# Mutating a minibinder against a mouse plasma kallikrein Apple domain

This site on an Apple domain of mouse plasma kallikrein posed a mixed chemical problem. Its strands carried hydrophobic side chains, while neighboring loops presented hydroxyls, charge and exposed backbone. A binder had to cover the former while replacing any hydrogen bonds to water that it took from the latter.

Target sequence: CHRDIYKGLDMRGSNFNISKTDNIEECQKLCTNNFHCQFFTYATSAFYRPEYRKKCLLKHSASGTPTSIKSADNLVSGFSLKSC

Starting 70-residue minibinder: SLEEFYNEILKLISKLFKKYGFSQHEANRYTIKYYKKAKKLKKENPNMSDKDFLKFIRRIVLAAIKKIKN

Computed backbone of the complex, before any changes:
Amino acid sequence: CHRDIYKGLDMRGSNFNISKTDNIEECQKLCTNNFHCQFFTYATSAFYRPEYRKKCLLKHSASGTPTSIKSADNLVSGFSLKSC
Amino acid sequence: SLEEFYNEILKLISKLFKKYGFSQHEANRYTIKYYKKAKKLKKENPNMSDKDFLKFIRRIVLAAIKKIKN
Repeated sequence: CHRDIYKGLDMRGSNFNISKTDNIEECQKLCTNNFHCQFFTYATSAFYRPEYRKKCLLKHSASGTPTSIKSADNLVSGFSLKSC
Repeated sequence: SLEEFYNEILKLISKLFKKYGFSQHEANRYTIKYYKKAKKLKKENPNMSDKDFLKFIRRIVLAAIKKIKN
């Protein structure tokens, strides 16, 4: 499976968990290991809102696909790898 | 609104890849790829009606699916 990381994109849906991780790879692992997580967004240490820096947002939607996708500096999005 | 239309395009592309036998992982990858292409094409074709643009995108994605599965 490709572990594609989409820099500069915010894949939106229903956020159900927020936690701090050291890097993007750990955030993807949390999503992959969480039964409910379908995709995630990670805010890097450069994100303009300090309260979200290094925060891993786990997400889902009714369809399993993001409901919208937005360009956003210092956000990175990706998918759960549990279907690999 | 333009945002609602882009959301409609995203939904269309995702449904097409899922319908034609791609795994969830594959469908996710292709959906992002073709969504980015569709946004670029919308900007390049501002005078095309929403209905015609959706037909245009559907044709592009179906052709891609056929090529990938050859």

All structures and effects on binding were computed, not measured. Each round mutated the incumbent, the best binder so far, and was judged against it.

## Round 1: I32V

Binder Ile32, in helix 2, rested against target Tyr6 and Phe79. Shortening it was computed to be favorable, and the variant became the incumbent. Valine kept both aromatic partners, so the smaller branched side chain may have fitted more comfortably.

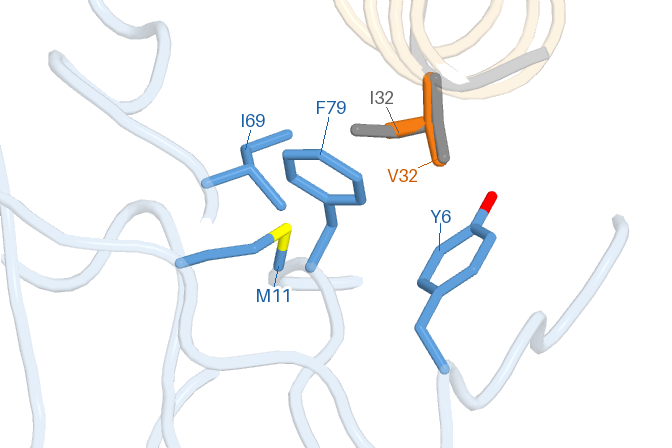
I32V near target Tyr6 and Phe79, with the old side chain gray, the new one orange and target residues blue. Here and below, any dashes link polar atoms that lie close in one sampled model; the text counts only contacts that most of the models share.

## Round 2: R29N

Binder Arg29, in helix 2, touched target His2 and formed a salt bridge with target Asp4. The mutation was computed to be strongly unfavorable. The binder adopted another pose, with Asn29 hydrogen bonding to target Ser71, perhaps because the short amide could not hold the original partners.

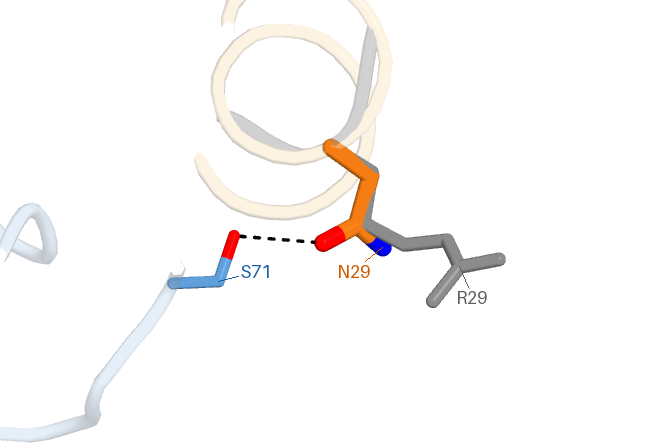
R29N near target Ser71, with the old binder overlaid on the new pose.

## Round 3: H25R+Y35D

In helix 2, binder His25 met target Cys1, Cys84 and the His2 backbone, while binder Tyr35 covered target Ile69. The pair was computed to be unfavorable. In a different pose, Arg25 paired with target Asp73 and Asp35 only grazed Ile69. Either new charge could have disturbed the fit.

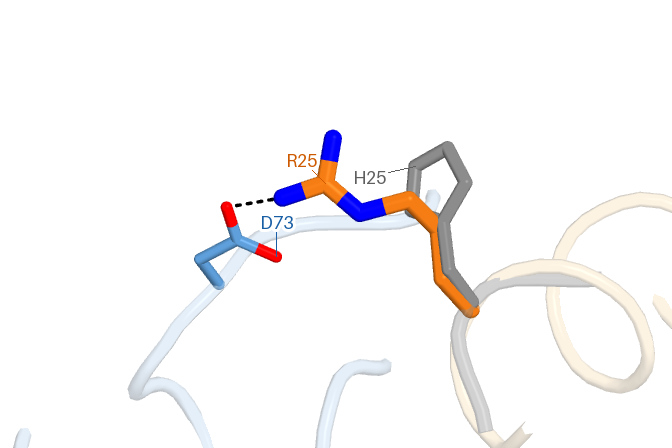
H25R near target Asp73, with the old binder overlaid on the new pose.

## Round 4: H25N+R29H

Binder His25 sat where the target's chain ends met, and binder Arg29 paired with target Asp4. Together the mutations were computed to be strongly favorable and were carried forward. Asn25 kept the old contacts, packed against target His2 and hydrogen bonded through its own backbone to target Ser83. His29 touched His2 and hydrogen bonded to Asp4. Compact polar groups probably seated the helix better, though this round could not divide the credit.

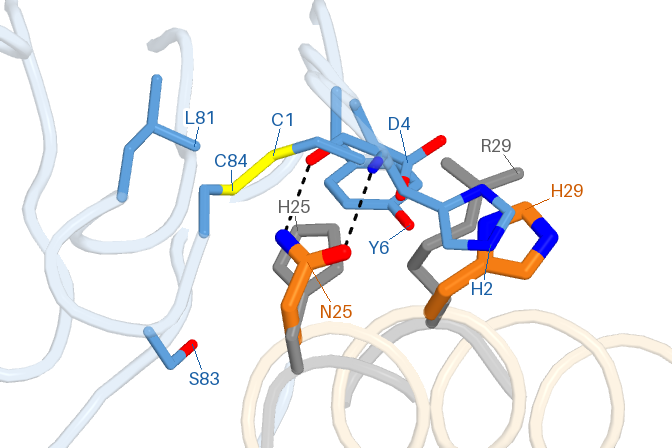
H25N+R29H among target Cys1, His2, Asp4, Ser83 and Cys84.

## Round 5: E3D+N25E

Binder Glu3, in helix 1, formed a salt bridge with target Lys70, and binder Asn25 held the target's termini. The result was computed to be strongly unfavorable. No reliable pose emerged, so contacts could not explain it.

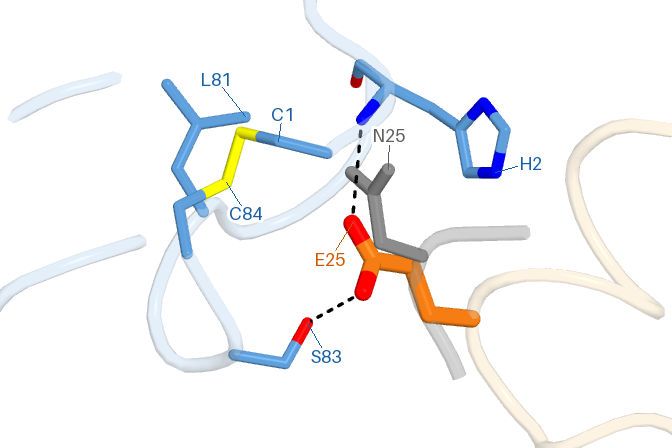
N25E near target Cys1, His2, Ser83 and Cys84.

## Round 6: K18T+H29V

Binder Lys18, in helix 1, hydrogen bonded to target Thr65 and the Ser63 backbone, as binder His29 did to target Asp4. Replacing both was computed to be strongly unfavorable. Placement became uncertain, possibly because threonine lacked lysine's reach and valine's side chain could not hydrogen bond.

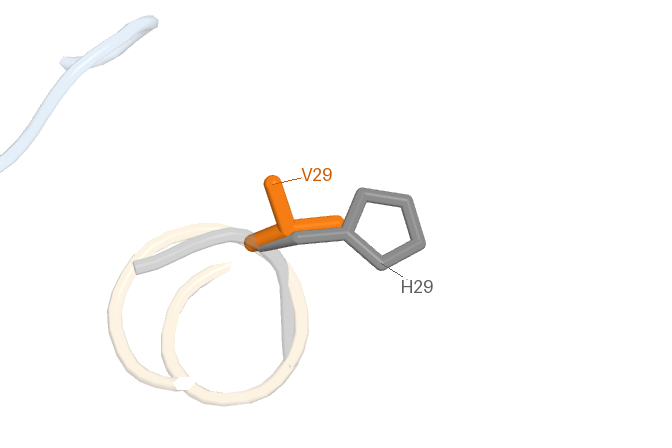
H29V, with the old binder overlaid on the new pose and no target residue close enough to draw.

## Round 7: E3D+N25H

Binder Glu3 lay against target Lys70, and the binder's Asn25 backbone bonded to target Ser83. This combination was computed to be unfavorable. Asp3 kept the salt bridge without the packing, and His25 lacked the Ser83 bond. Those losses may have outweighed new hydrogen bonds from binder Gln24 and Glu26.

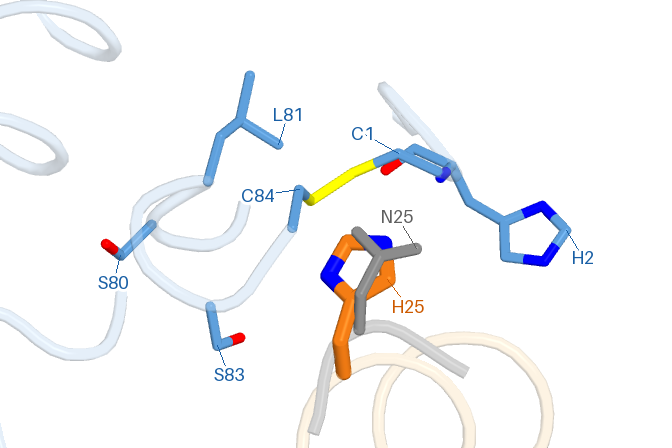
N25H near target Cys1, His2, Ser83 and Cys84.

## Round 8: H29R

Binder His29 contacted target His2 and Asp4. Restoring arginine alone was computed to be strongly unfavorable, even though the Asp4 salt bridge returned. This isolated a preference for histidine alongside binder Asn25. The contacts did not explain it, but ordering and desolvating a long charged side chain may have been costly.

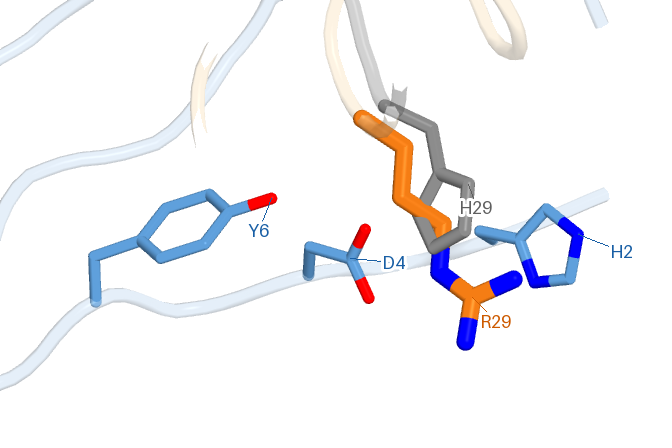
H29R near target His2, Asp4 and Tyr6.

## Round 9: K18R+K39V

Binder Lys18 reached target Ser63 and Thr65, whereas binder Lys39, in helix 2, had no lasting partner. The pair was computed to be strongly unfavorable and gave no dependable pose. Preserving the charge at position 18 was insufficient here, and the cause remained unclear.

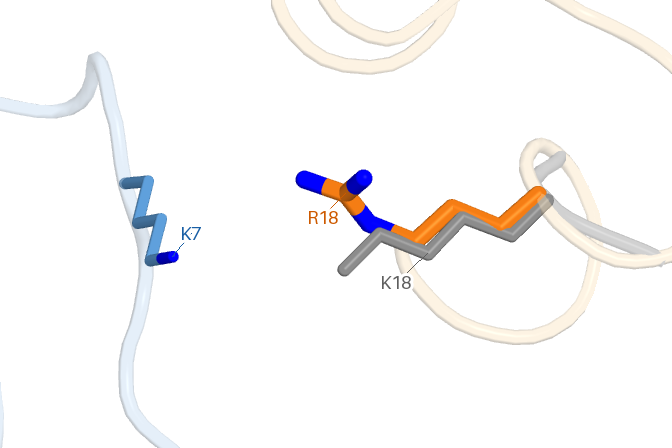
K18R near target Lys7, with the old binder overlaid on the new pose.

## Round 10: L10Y+H29Y

Binder Leu10, in helix 1, touched target Thr65, Ser68 and Ile69, while binder His29 bonded to target Asp4. The tyrosines were computed to be strongly unfavorable. Tyr10 hydrogen bonded to the target's Pro66 backbone, but Tyr29 lost the Asp4 bond, and binder Glu3 and Ser14 lost their polar links to target Lys70 and Thr65. The larger rings probably disturbed the seating.

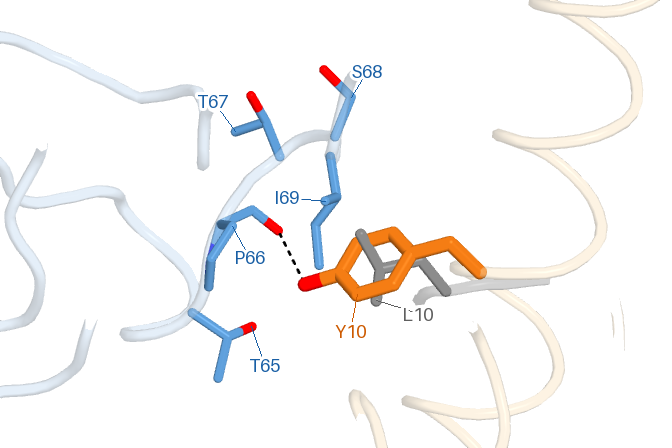
L10Y near target Pro66, Ser68 and Ile69.

## Round 11: L10M+Q24S

Binder Leu10 lay on target Thr65, Ser68 and Ile69, while Gln24, in binder helix 2, skimmed target Gly64 and Ser83. The change was computed to be roughly neutral, and the incumbent stayed. Met10 exchanged Thr65 for target Pro66. Packing gained elsewhere may have offset the loss of binder Glu3's salt bridge.

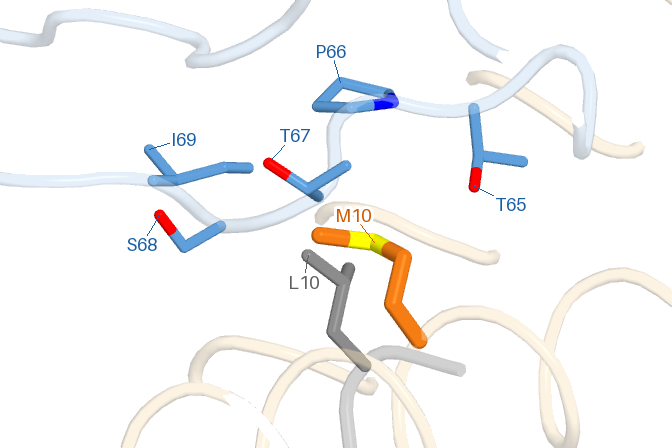
L10M near target Pro66, Ser68 and Ile69.

## Round 12: N25M+V32Y

Binder Asn25 bonded to the target's His2 backbone, and binder Val32 met target Tyr6 and Phe79. Enlarging both was computed to be strongly unfavorable, leaving the pose unresolved. Loss of the amide or crowding of the aromatic patch were plausible causes.

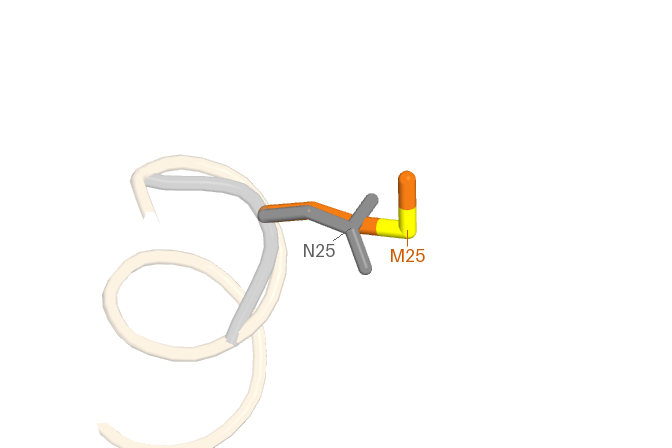
N25M, with the old binder overlaid on the new pose and no target residue close enough to draw.

## Round 13: E26N+Y35I

In helix 2, binder Glu26 brushed target His2 and binder Tyr35 covered target Ile69. The mutations were computed to be unfavorable. Asn26 gained a hydrogen bond to His2, but Ile35 scarcely reached Ile69, suggesting that the lost packing mattered more.

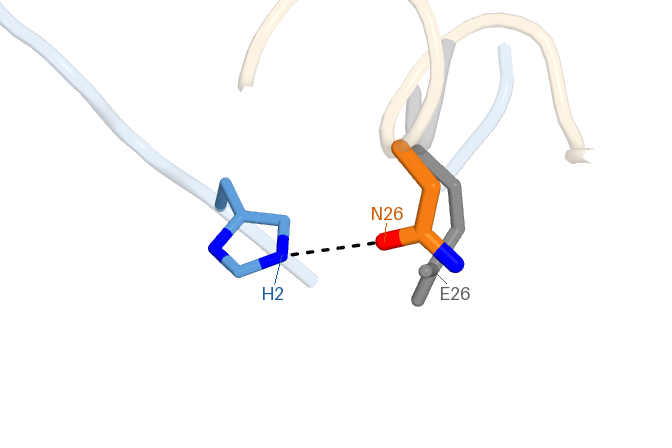
E26N beside target His2.

## Round 14: N7D+N25H

Binder Asn7, in helix 1, touched target Ser68, and binder Asn25 engaged the target's termini. The outcome was computed to be unfavorable. Asp7 kept its contact, while His25 again lacked the backbone bond to target Ser83. This pointed toward asparagine at 25, although neither reversion was tested alone.

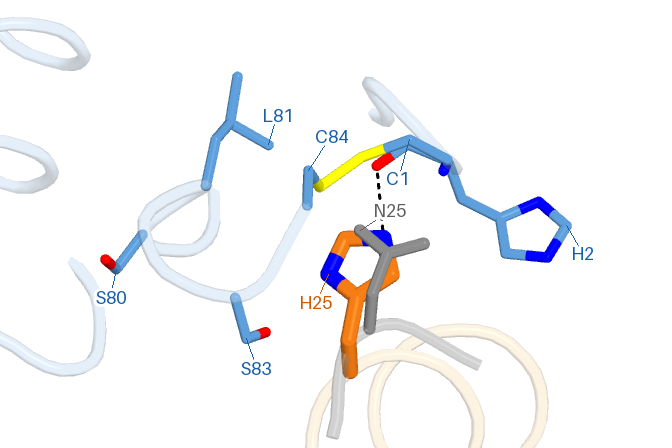
N25H near target Cys1, His2, Ser83 and Cys84.

## Round 15: Q24S+N28Y

Binder Gln24 made only glancing contacts, while binder Asn28, also in helix 2, leaned on target Phe79. The pair was computed to be strongly unfavorable, with no trustworthy pose. Because Q24S had been tolerated in round 11, tyrosine's bulk was the likelier cause.

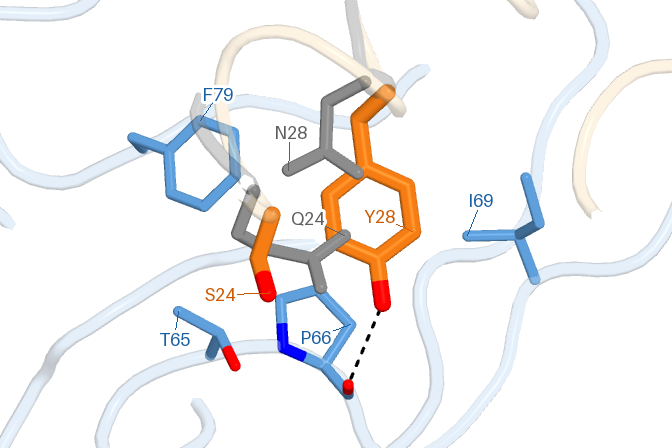
Q24S+N28Y with target Thr65, Pro66, Ile69 and Phe79, the old binder overlaid on the new pose.

## Round 16: N7T+H29Q

Binder Asn7 met target Ser68, and binder His29 met target His2 and Asp4. These replacements were computed to be strongly unfavorable. The binder could not be placed reliably. Losing histidine was a plausible cause given round 8, but threonine could have contributed.

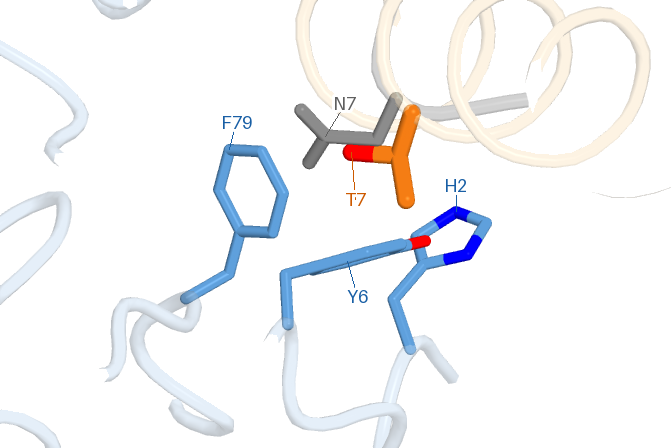
N7T with target His2, Tyr6 and Phe79, the old binder overlaid on the new pose.

## Round 17: E26D+K36L

Binder Glu26 hardly reached target His2, and Lys36, in binder helix 2, rested on target Tyr6. Computed to be slightly favorable, this variant became the incumbent. Asp26 hydrogen bonded to His2, and Leu36 packed against target Leu9. Either the polar link or the hydrophobic pairing could have supplied the small gain.

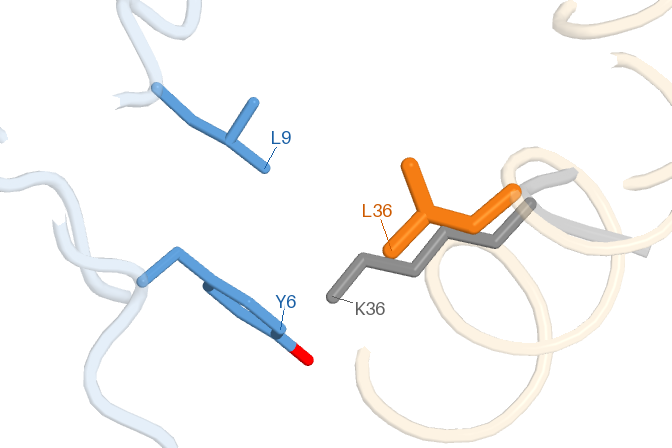
K36L near target Tyr6 and Leu9.

## Round 18: F5L+K67R

Neither binder Phe5, in helix 1, nor binder Lys67, in helix 3, consistently touched the target. Mutating them was computed to be strongly unfavorable. Neither replacement made lasting contact, yet the pose shifted and binder Glu3 lost its salt bridge. Altered packing within the binder might have been responsible.

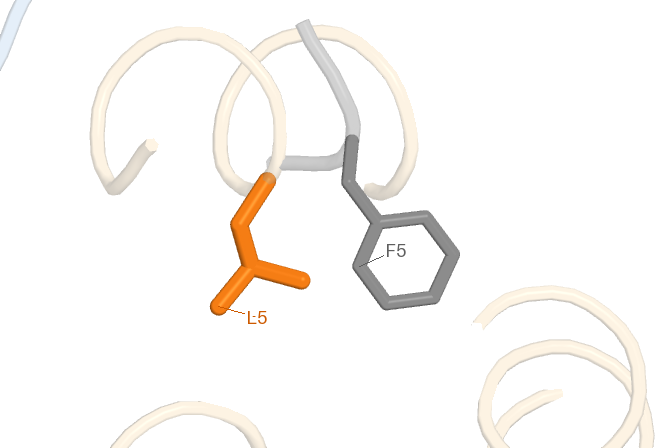
F5L, with the old binder overlaid on the new pose and no target residue close enough to draw.

## Round 19: K18Q+N28M

Binder Lys18 bonded to the target's Ser63 backbone, and binder Asn28 touched target Phe79. The pair was computed to be unfavorable. Gln18 preserved its bond, and Met28 spread onto target Gln38, Phe39 and Gly64 through Pro66. However, binder Ser14 and Asn25 lost hydrogen bonds to target Thr65 and His2, respectively, which may have cost more than the new contacts returned.

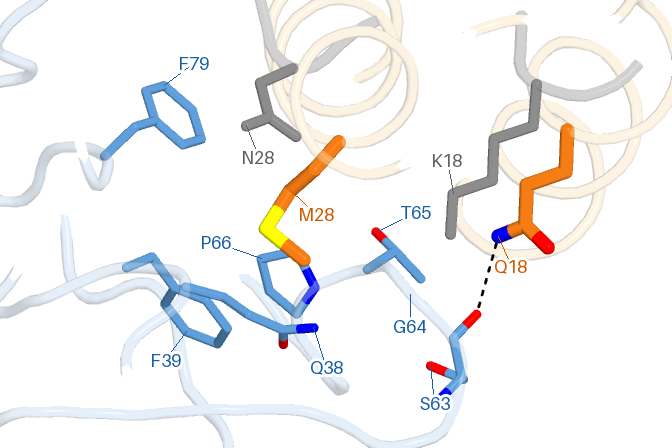
K18Q+N28M among target Gln38, Phe39, Ser63, Pro66 and Phe79.

## The resulting design

The best design came from round 17 and carried H25N+E26D+R29H+I32V+K36L, all in helix 2. Relative to the start, it was computed to be strongly favorable, with a confidently predicted interface.

Final sequence: SLEEFYNEILKLISKLFKKYGFSQNDANHYTVKYYLKAKKLKKENPNMSDKDFLKFIRRIVLAAIKKIKN

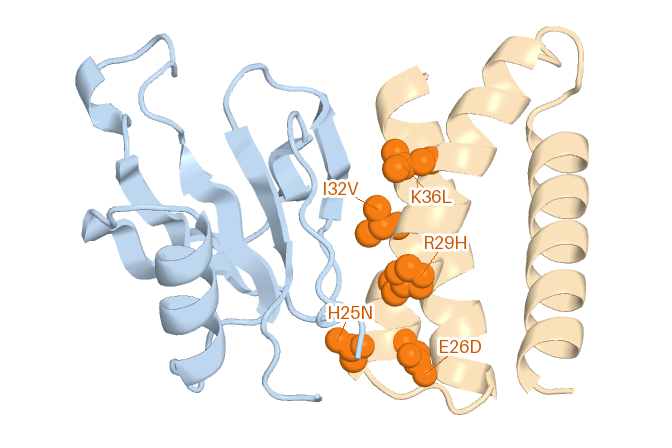
The final complex, with the target pale blue, the binder pale orange and side chains differing from the start as orange spheres.

## What the target wanted

The predictions favored compact polar side chains near the target's termini: binder Asn25 against target Cys1, His2, Ser83 and Cys84, and binder His29 against target His2 and Asp4. Farther along helix 2, they favored a small hydrophobic Val32 on target Tyr6 and Phe79, with binder Asn28 retained on Phe79 and binder Tyr35 on target Ile69. Binder Asp26 and Leu36 together added a little. Single mutations supported only the choices at 29 and 32.

On helix 1, the favored arrangement kept acidic Glu3 at target Lys70, Asn7 at target Ser68, an aliphatic residue at position 10 over target Ile69, and hydrogen bonds from Ser14 and Lys18 to target Thr65 and Ser63. The predictions disfavored arginine at 29 and combinations that put charge at 25, added bulk at 28 or 32, or shortened 35. An extra salt bridge or broader packing did not ensure better predicted binding, and conservative mutations outside the interface were not reliably harmless.